The starting design is a 73-residue minibinder that lays its β-sheet against a ParB/Sulfiredoxin domain-containing protein from candidate phyla bacteria. Every structure and binding verdict here comes from computation, and none from experiment.

Target, possibly one domain of the full protein: MKSYVKIVDINQIKQHEQIRKGHLKEIKSQIEADGFINDPIIVDANTMIILDGHHRYNALKQLGLSFSPVFL

Starting design: MVEEIIELIKEFIKLQAEKLGLGKVEEIEIEFEKGIFLAFYKIKGKVYYMAFFVFNSKESLKEKLKELIKELQ

The binder's third strand runs along a target loop, with backbone hydrogen bonds from A51 to target I37 and from F53 to target G35. Binder residues F12, M50, F52 and L68 surround target F36, and binder F55 rests on target I31, L63 and L65. The second strand lies across target V5 and I7. Below, residues belong to the binder unless marked as the target's.

What does V54L do at a loop position where valine has no lasting contact with the target?

Prediction: The predicted effect is positive, and this variant becomes the running best. Leucine makes no lasting contact either, so the contacts do not explain the gain.

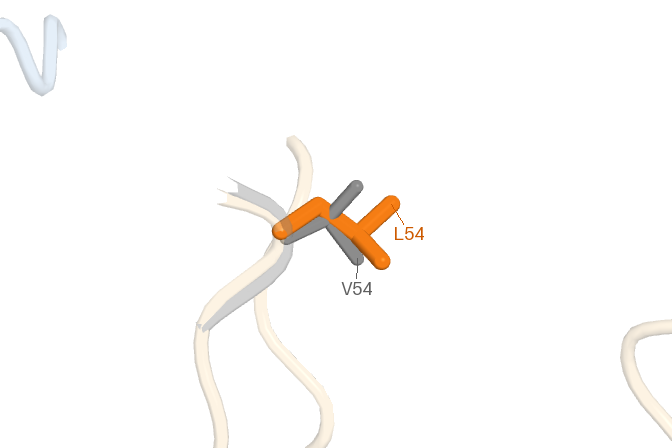
V54L has no target residue near enough to draw; close-ups show the old side chain in gray, the new in orange and target residues in blue. The close-ups each come from a single predicted structure, whose polar contacts are dashed; a bond that most other predictions lack is treated as absent in the text.

F40, in the second strand, lies against target M1, S3 and V5. How does F40Y fare?

Prediction: The predicted effect is negative, so F40 stays. Tyrosine still meets target S3 and V5 and adds a hydrogen bond to the latter's backbone, but it leaves target M1. The new bond may not repay the lost packing and the cost of taking a hydroxyl out of water.

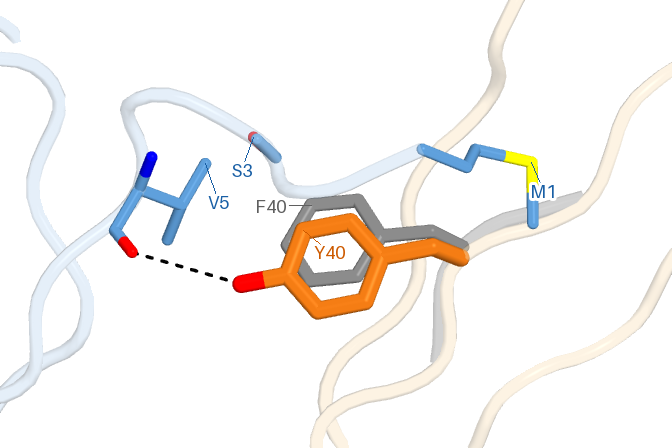
F40Y with target M1, S3 and V5.

On the same strand, L38 touches target V5. What follows from L38Q?

Prediction: This substitution has a positive predicted effect and is carried forward. Glutamine lies against target I7 instead, and E29 gains a salt bridge to target K2. Meanwhile Y49 loses its packing with target N38 and its hydrogen bond to the backbone of target D39, and A51 leaves target P69. The sheet may settle differently, with the new charge pair helping to outweigh those losses.

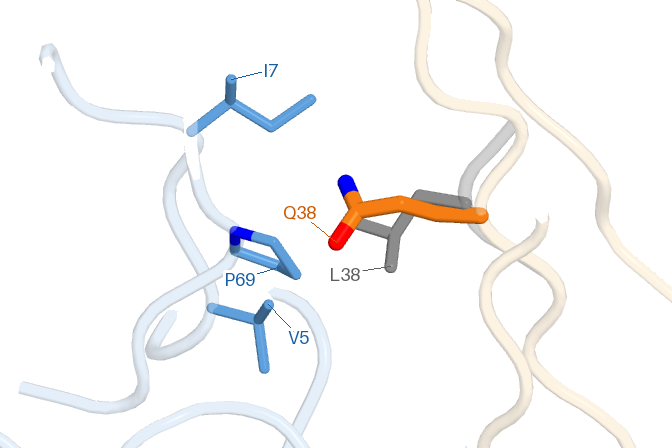
L38Q with target V5, I7 and P69.

F40 now contacts target M1, K2 and V5. What happens when F40M replaces its ring with a flexible chain?

Prediction: The running best stands, as the predicted effect is negative. Methionine retains only target M1, which K42 now also touches, and both E29 and E31 lose their salt bridges to target K2. The ring may help hold that lysine where the glutamates can reach it.

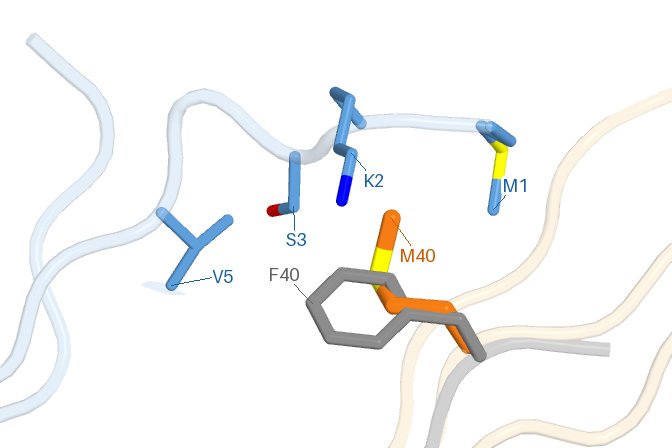
F40M with target M1, K2, S3 and V5.

F12, in the first helix, touches target F36. In the third strand, Y49 meets target V5, D39 and P40, while F53 bonds to the backbone of target G35 and covers target I37, L60, L65 and P69. What does F12Y/Y49F/F53P do?

Prediction: Together they have a positive predicted effect, and all three enter the running best. Y12 stays on target F36, and F49 covers target N38, D39, P40 and P69. P53, lacking an amide hydrogen, gives up the backbone bond and touches only target L65. Elsewhere, I36 picks up target P69 and A51 packs against target I37. Closer seating of these neighbours may compensate, but no single substitution can take the credit.

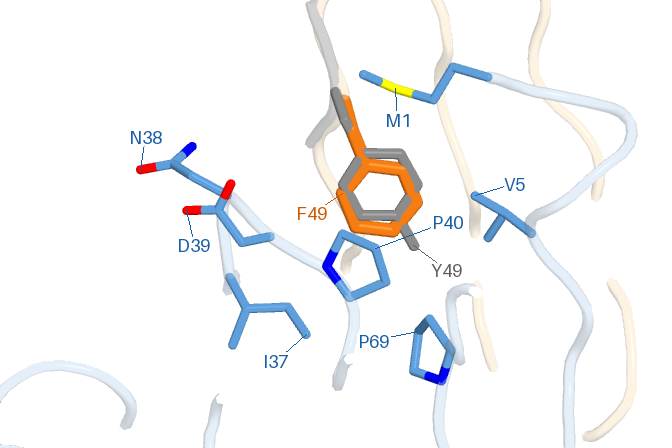
Y49F with nearby target residues, including V5, N38, D39, P40 and P69.

Q16, in the first helix, only grazes target F36. What comes of Q16R?

Prediction: The predicted effect is neutral, and Q16 remains. Arginine brushes target F36 and N38, probably too lightly for its length or charge to matter.

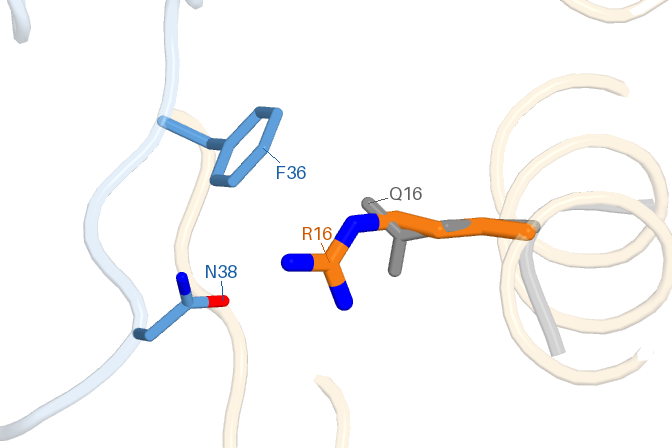
Q16R with target F36 and N38.

Along the third strand, F49 covers target N38, D39, P40 and P69, A51 bonds to and nestles against target I37, and F52 meets target F36. How does F49S/A51G/F52I compare?

Prediction: The predicted effect is strongly negative, and the variant is dropped. It cannot be placed reliably on the target, so its contacts are unknown. Removing two aromatic rings while adding a flexible glycine plausibly undermines the pairing strand, though the three effects cannot be separated here.

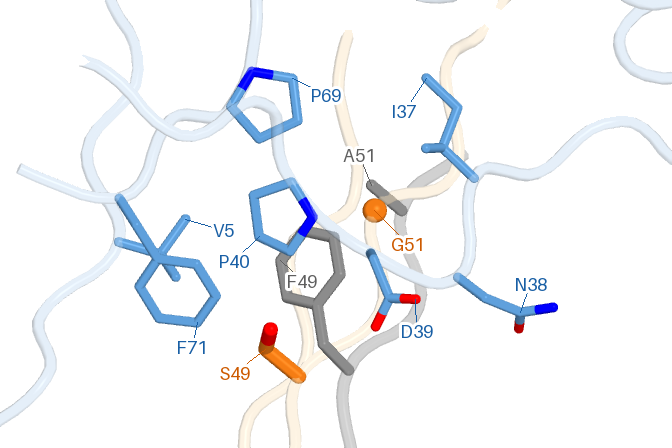
F49S and A51G with nearby target residues, including I37, N38, D39, P40 and P69.

What if A51M alone enlarges the small side chain that sits against target I37?

Prediction: Alanine stays, because the predicted effect is strongly negative. Methionine keeps the backbone bond and packing with target I37 and even reaches target P69, so lost contacts are not the explanation. A long side chain may crowd the space where the two backbones meet.

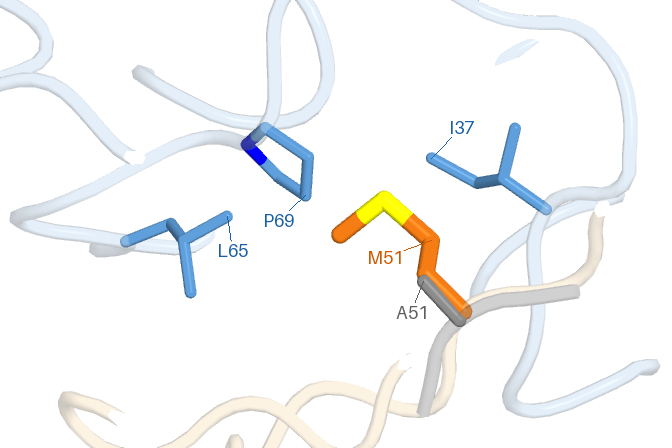
A51M with target I37, L65 and P69.

Next door, M50 leans on target F36. What is the effect of M50P?

Prediction: It is predicted to be strongly negative, with no dependable bound arrangement, and M50 is retained. Proline restricts the backbone and removes an amide hydrogen, which probably distorts the strand just before the bond from A51 to target I37. Position 53, nearer the following loop, may accommodate it more easily.

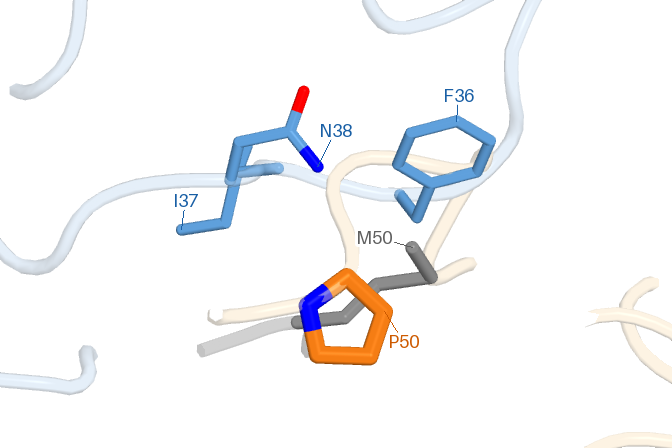
M50P, laid onto the earlier design's pose, with target F36, I37 and N38.

F55 reaches from a loop to target I31, L60, L63 and L65. How does the design respond to F55N?

Prediction: A strongly negative predicted effect rules this variant out, and its position on the target is uncertain. Those target side chains form a hydrophobic patch that a small, polar asparagine is probably unable to cover as a phenyl ring does.

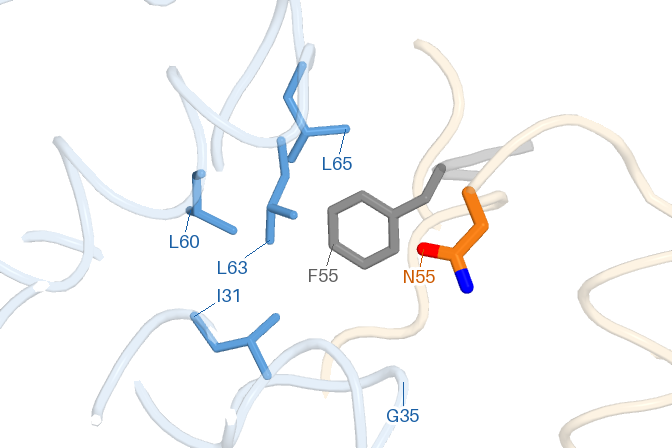
F55N, laid onto the earlier design's pose, with target I31, G35, L60, L63 and L65.

K64, in the second helix, hydrogen-bonds to the backbone of target A33 and lies along target D34. What does K64I change?

Prediction: The predicted effect is negative, and lysine is kept. Isoleucine only skims target D34 and G35, and the hydrogen bond disappears. A long, positively charged donor likely suits this acidic end of a target helix better than a short, branched hydrocarbon.

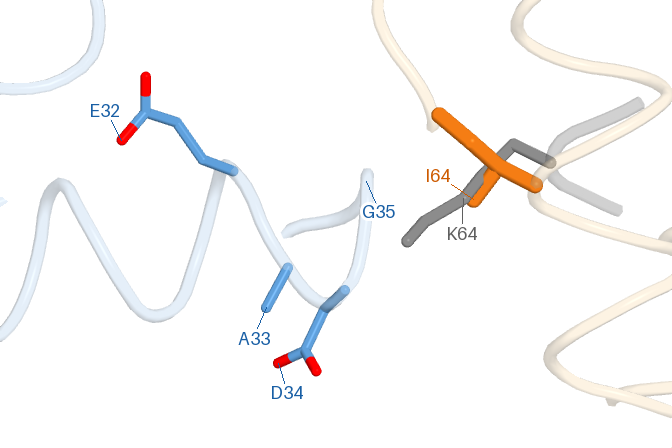
K64I with target E32, A33, D34 and G35.

How does F40L fare, putting a branched aliphatic group where the ring meets target M1, K2 and V5?

Prediction: Its predicted effect is negative, leaving the running best unchanged. Leucine finds no stable contact. Although F49 gains target V5, E29 loses its salt bridge to target K2 and Q38 leaves target I7. As with methionine, hydrophobicity seems insufficient without the ring's reach and flat face.

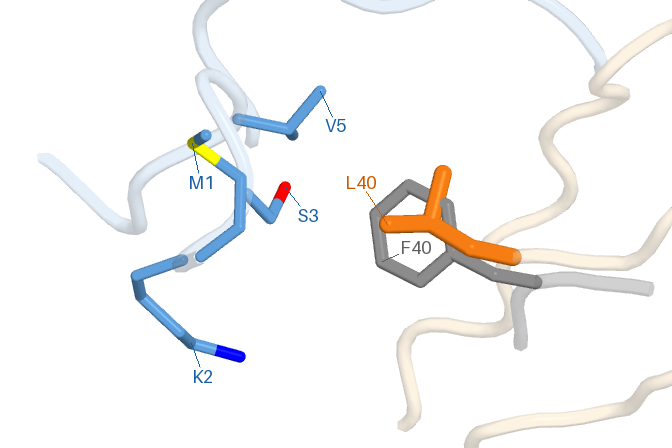
F40L with target M1, K2, S3 and V5.

Y12 rests against target F36. What happens when Y12F restores the original residue?

Prediction: Essentially no change is predicted, so Y12 remains. Phenylalanine makes the same contact, suggesting that the hydroxyl matters little and that the earlier triple substitution owed its gain to Y49F, F53P or both.

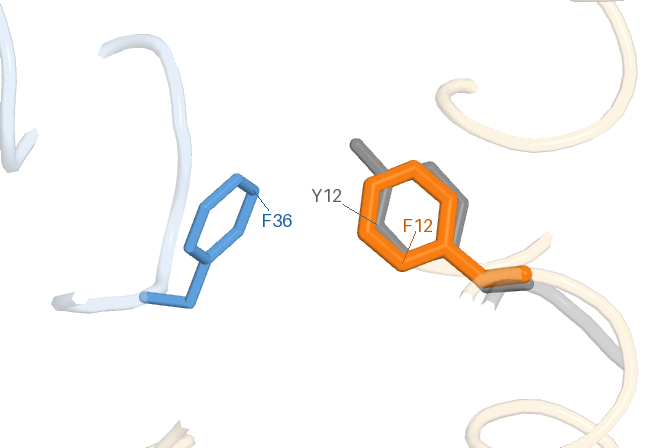
Y12F with target F36.

Y12 and the second helix's L68 both touch target F36, while P53 touches target L65. What results from Y12W/P53I/L68I?

Prediction: The combined predicted effect is negative, and none is adopted. W12 keeps target F36, and I53 restores the backbone bond to target G35 while touching target I37 and L65. However, I68 loses its hold on the target, A51 no longer packs against target I37, and F55 leaves target L65. The lost packing may outweigh the recovered bond, but the blame cannot be assigned to one substitution.

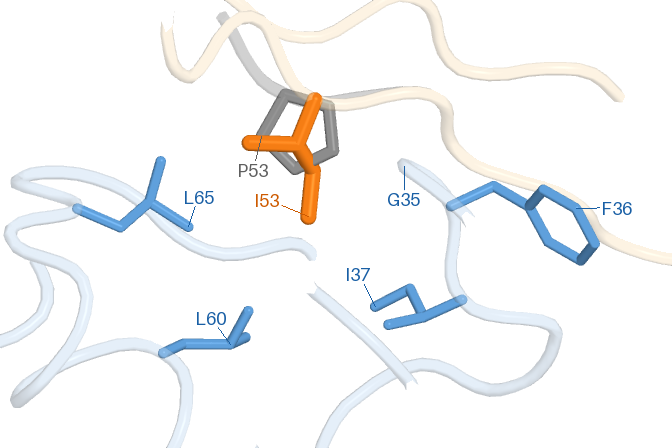
P53I with target G35, F36, I37, L60 and L65.

What does F49S do by itself, replacing the ring that covers target N38, D39, P40 and P69?

Prediction: The predicted effect is negative, so F49 stays. Serine hydrogen-bonds to the backbone of target N38, but the ring's packing is gone and Q38 loses target I7. A polar bond seems a poor exchange for that broad surface. The setback is milder than with F49S/A51G/F52I, implying that one or both of the other substitutions added harm there.

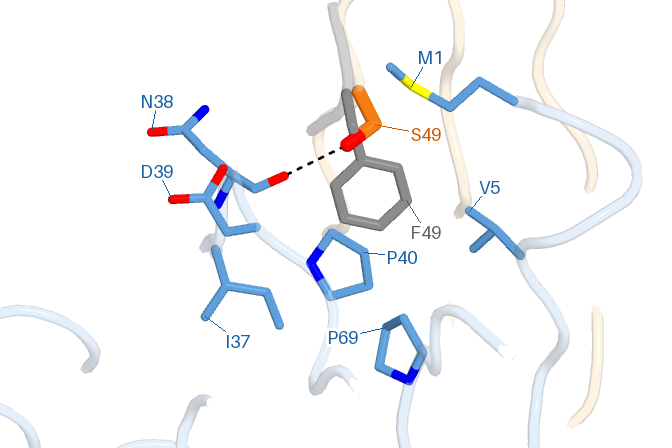
F49S with nearby target residues, including N38, D39, P40 and P69.

I28 sits in a loop without any persistent target contact. What does its isomer bring in I28L?

Prediction: The substitution is predicted to be neutral and is not kept. Leucine likewise stays off the target, and a new contact between F49 and target V5 brings no evident benefit.

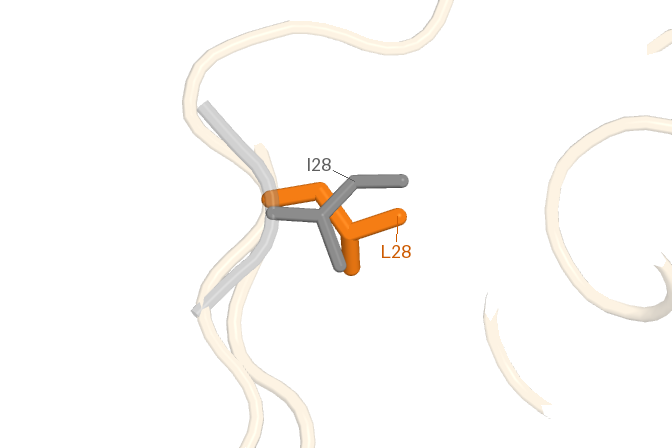
I28L, with no target residue close enough to be drawn.

E31, in the first strand, forms a salt bridge with target K2. In the third, V47 touches target M1 and F49 covers target N38, D39, P40 and P69. How does E31A/V47I/F49W turn out?

Prediction: This variant has a negative predicted effect and is set aside. A31 loses the salt bridge, and I47 only brushes target M1. W49 adds target V5 and I37, and K64 gains target G35, but A51 stops packing against target I37. The missing charge pair or crowding by tryptophan could be responsible, although neither is tested alone.

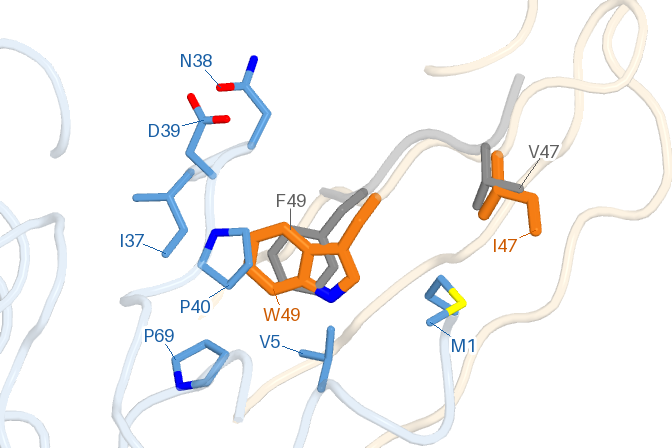
F49W and V47I with nearby target residues, including M1, V5, I37 and P40.

E33, in the first strand, lies against target I7. What does trimming it with E33A do?

Prediction: The predicted effect is neutral, and E33 is retained. Alanine scarcely reaches target I7, but K34, I36 and Q38 also cover that residue, which may make the glutamate's contact dispensable.

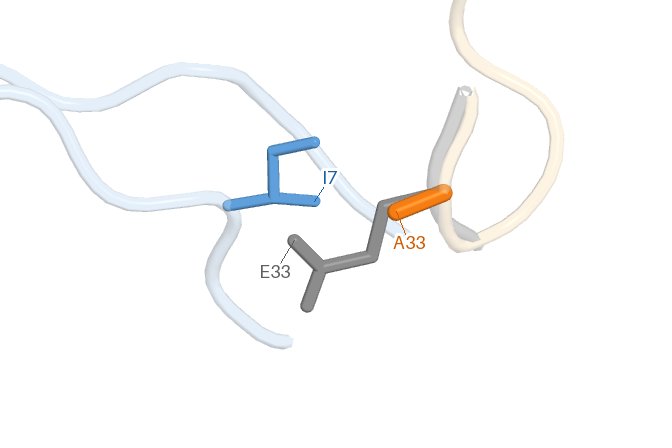
E33A with target I7.

The best design overall carries F12Y/L38Q/Y49F/F53P/V54L. Relative to the start, the predicted effect is strongly positive, and the interface is modelled with confidence.

Final design: MVEEIIELIKEYIKLQAEKLGLGKVEEIEIEFEKGIFQAFYKIKGKVYFMAFPLFNSKESLKEKLKELIKELQ

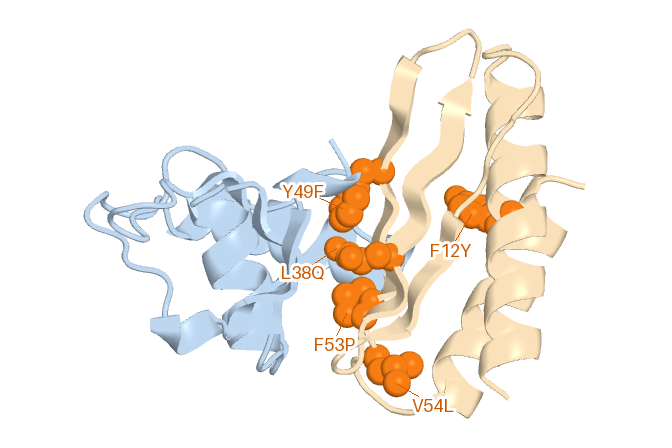
The final complex, with the target in pale blue, the binder in pale orange and the side chains that differ from the start as orange spheres.

For this target, the predictions favor a binder strand that pairs with the backbone of target I37, with a small alanine at position 51 and hydrophobic packing on either side. They favor phenylalanine at 55 for the patch of target I31, L60, L63 and L65, at 49 for target N38 through P40 and P69, and at 40 for target M1, K2 and V5. Target F36 is enclosed by M50, F52, L68 and either phenylalanine or tyrosine at 12. Around this core, the favored design has glutamates at 29 and 31 facing target K2, glutamine at 38 beside target I7, and lysine at 64 reaching the backbone of target A33. Leucine is preferred to valine at 54 for reasons the contacts leave open, and proline is accommodated at 53.

The predictions argue against proline at 50, bulk at 51, small polar residues at 49 or 55, a short hydrophobic residue at 64, and tyrosine, methionine or leucine at 40. They also discourage trading packing for an extra hydrogen bond, since the variants that made that exchange fell behind.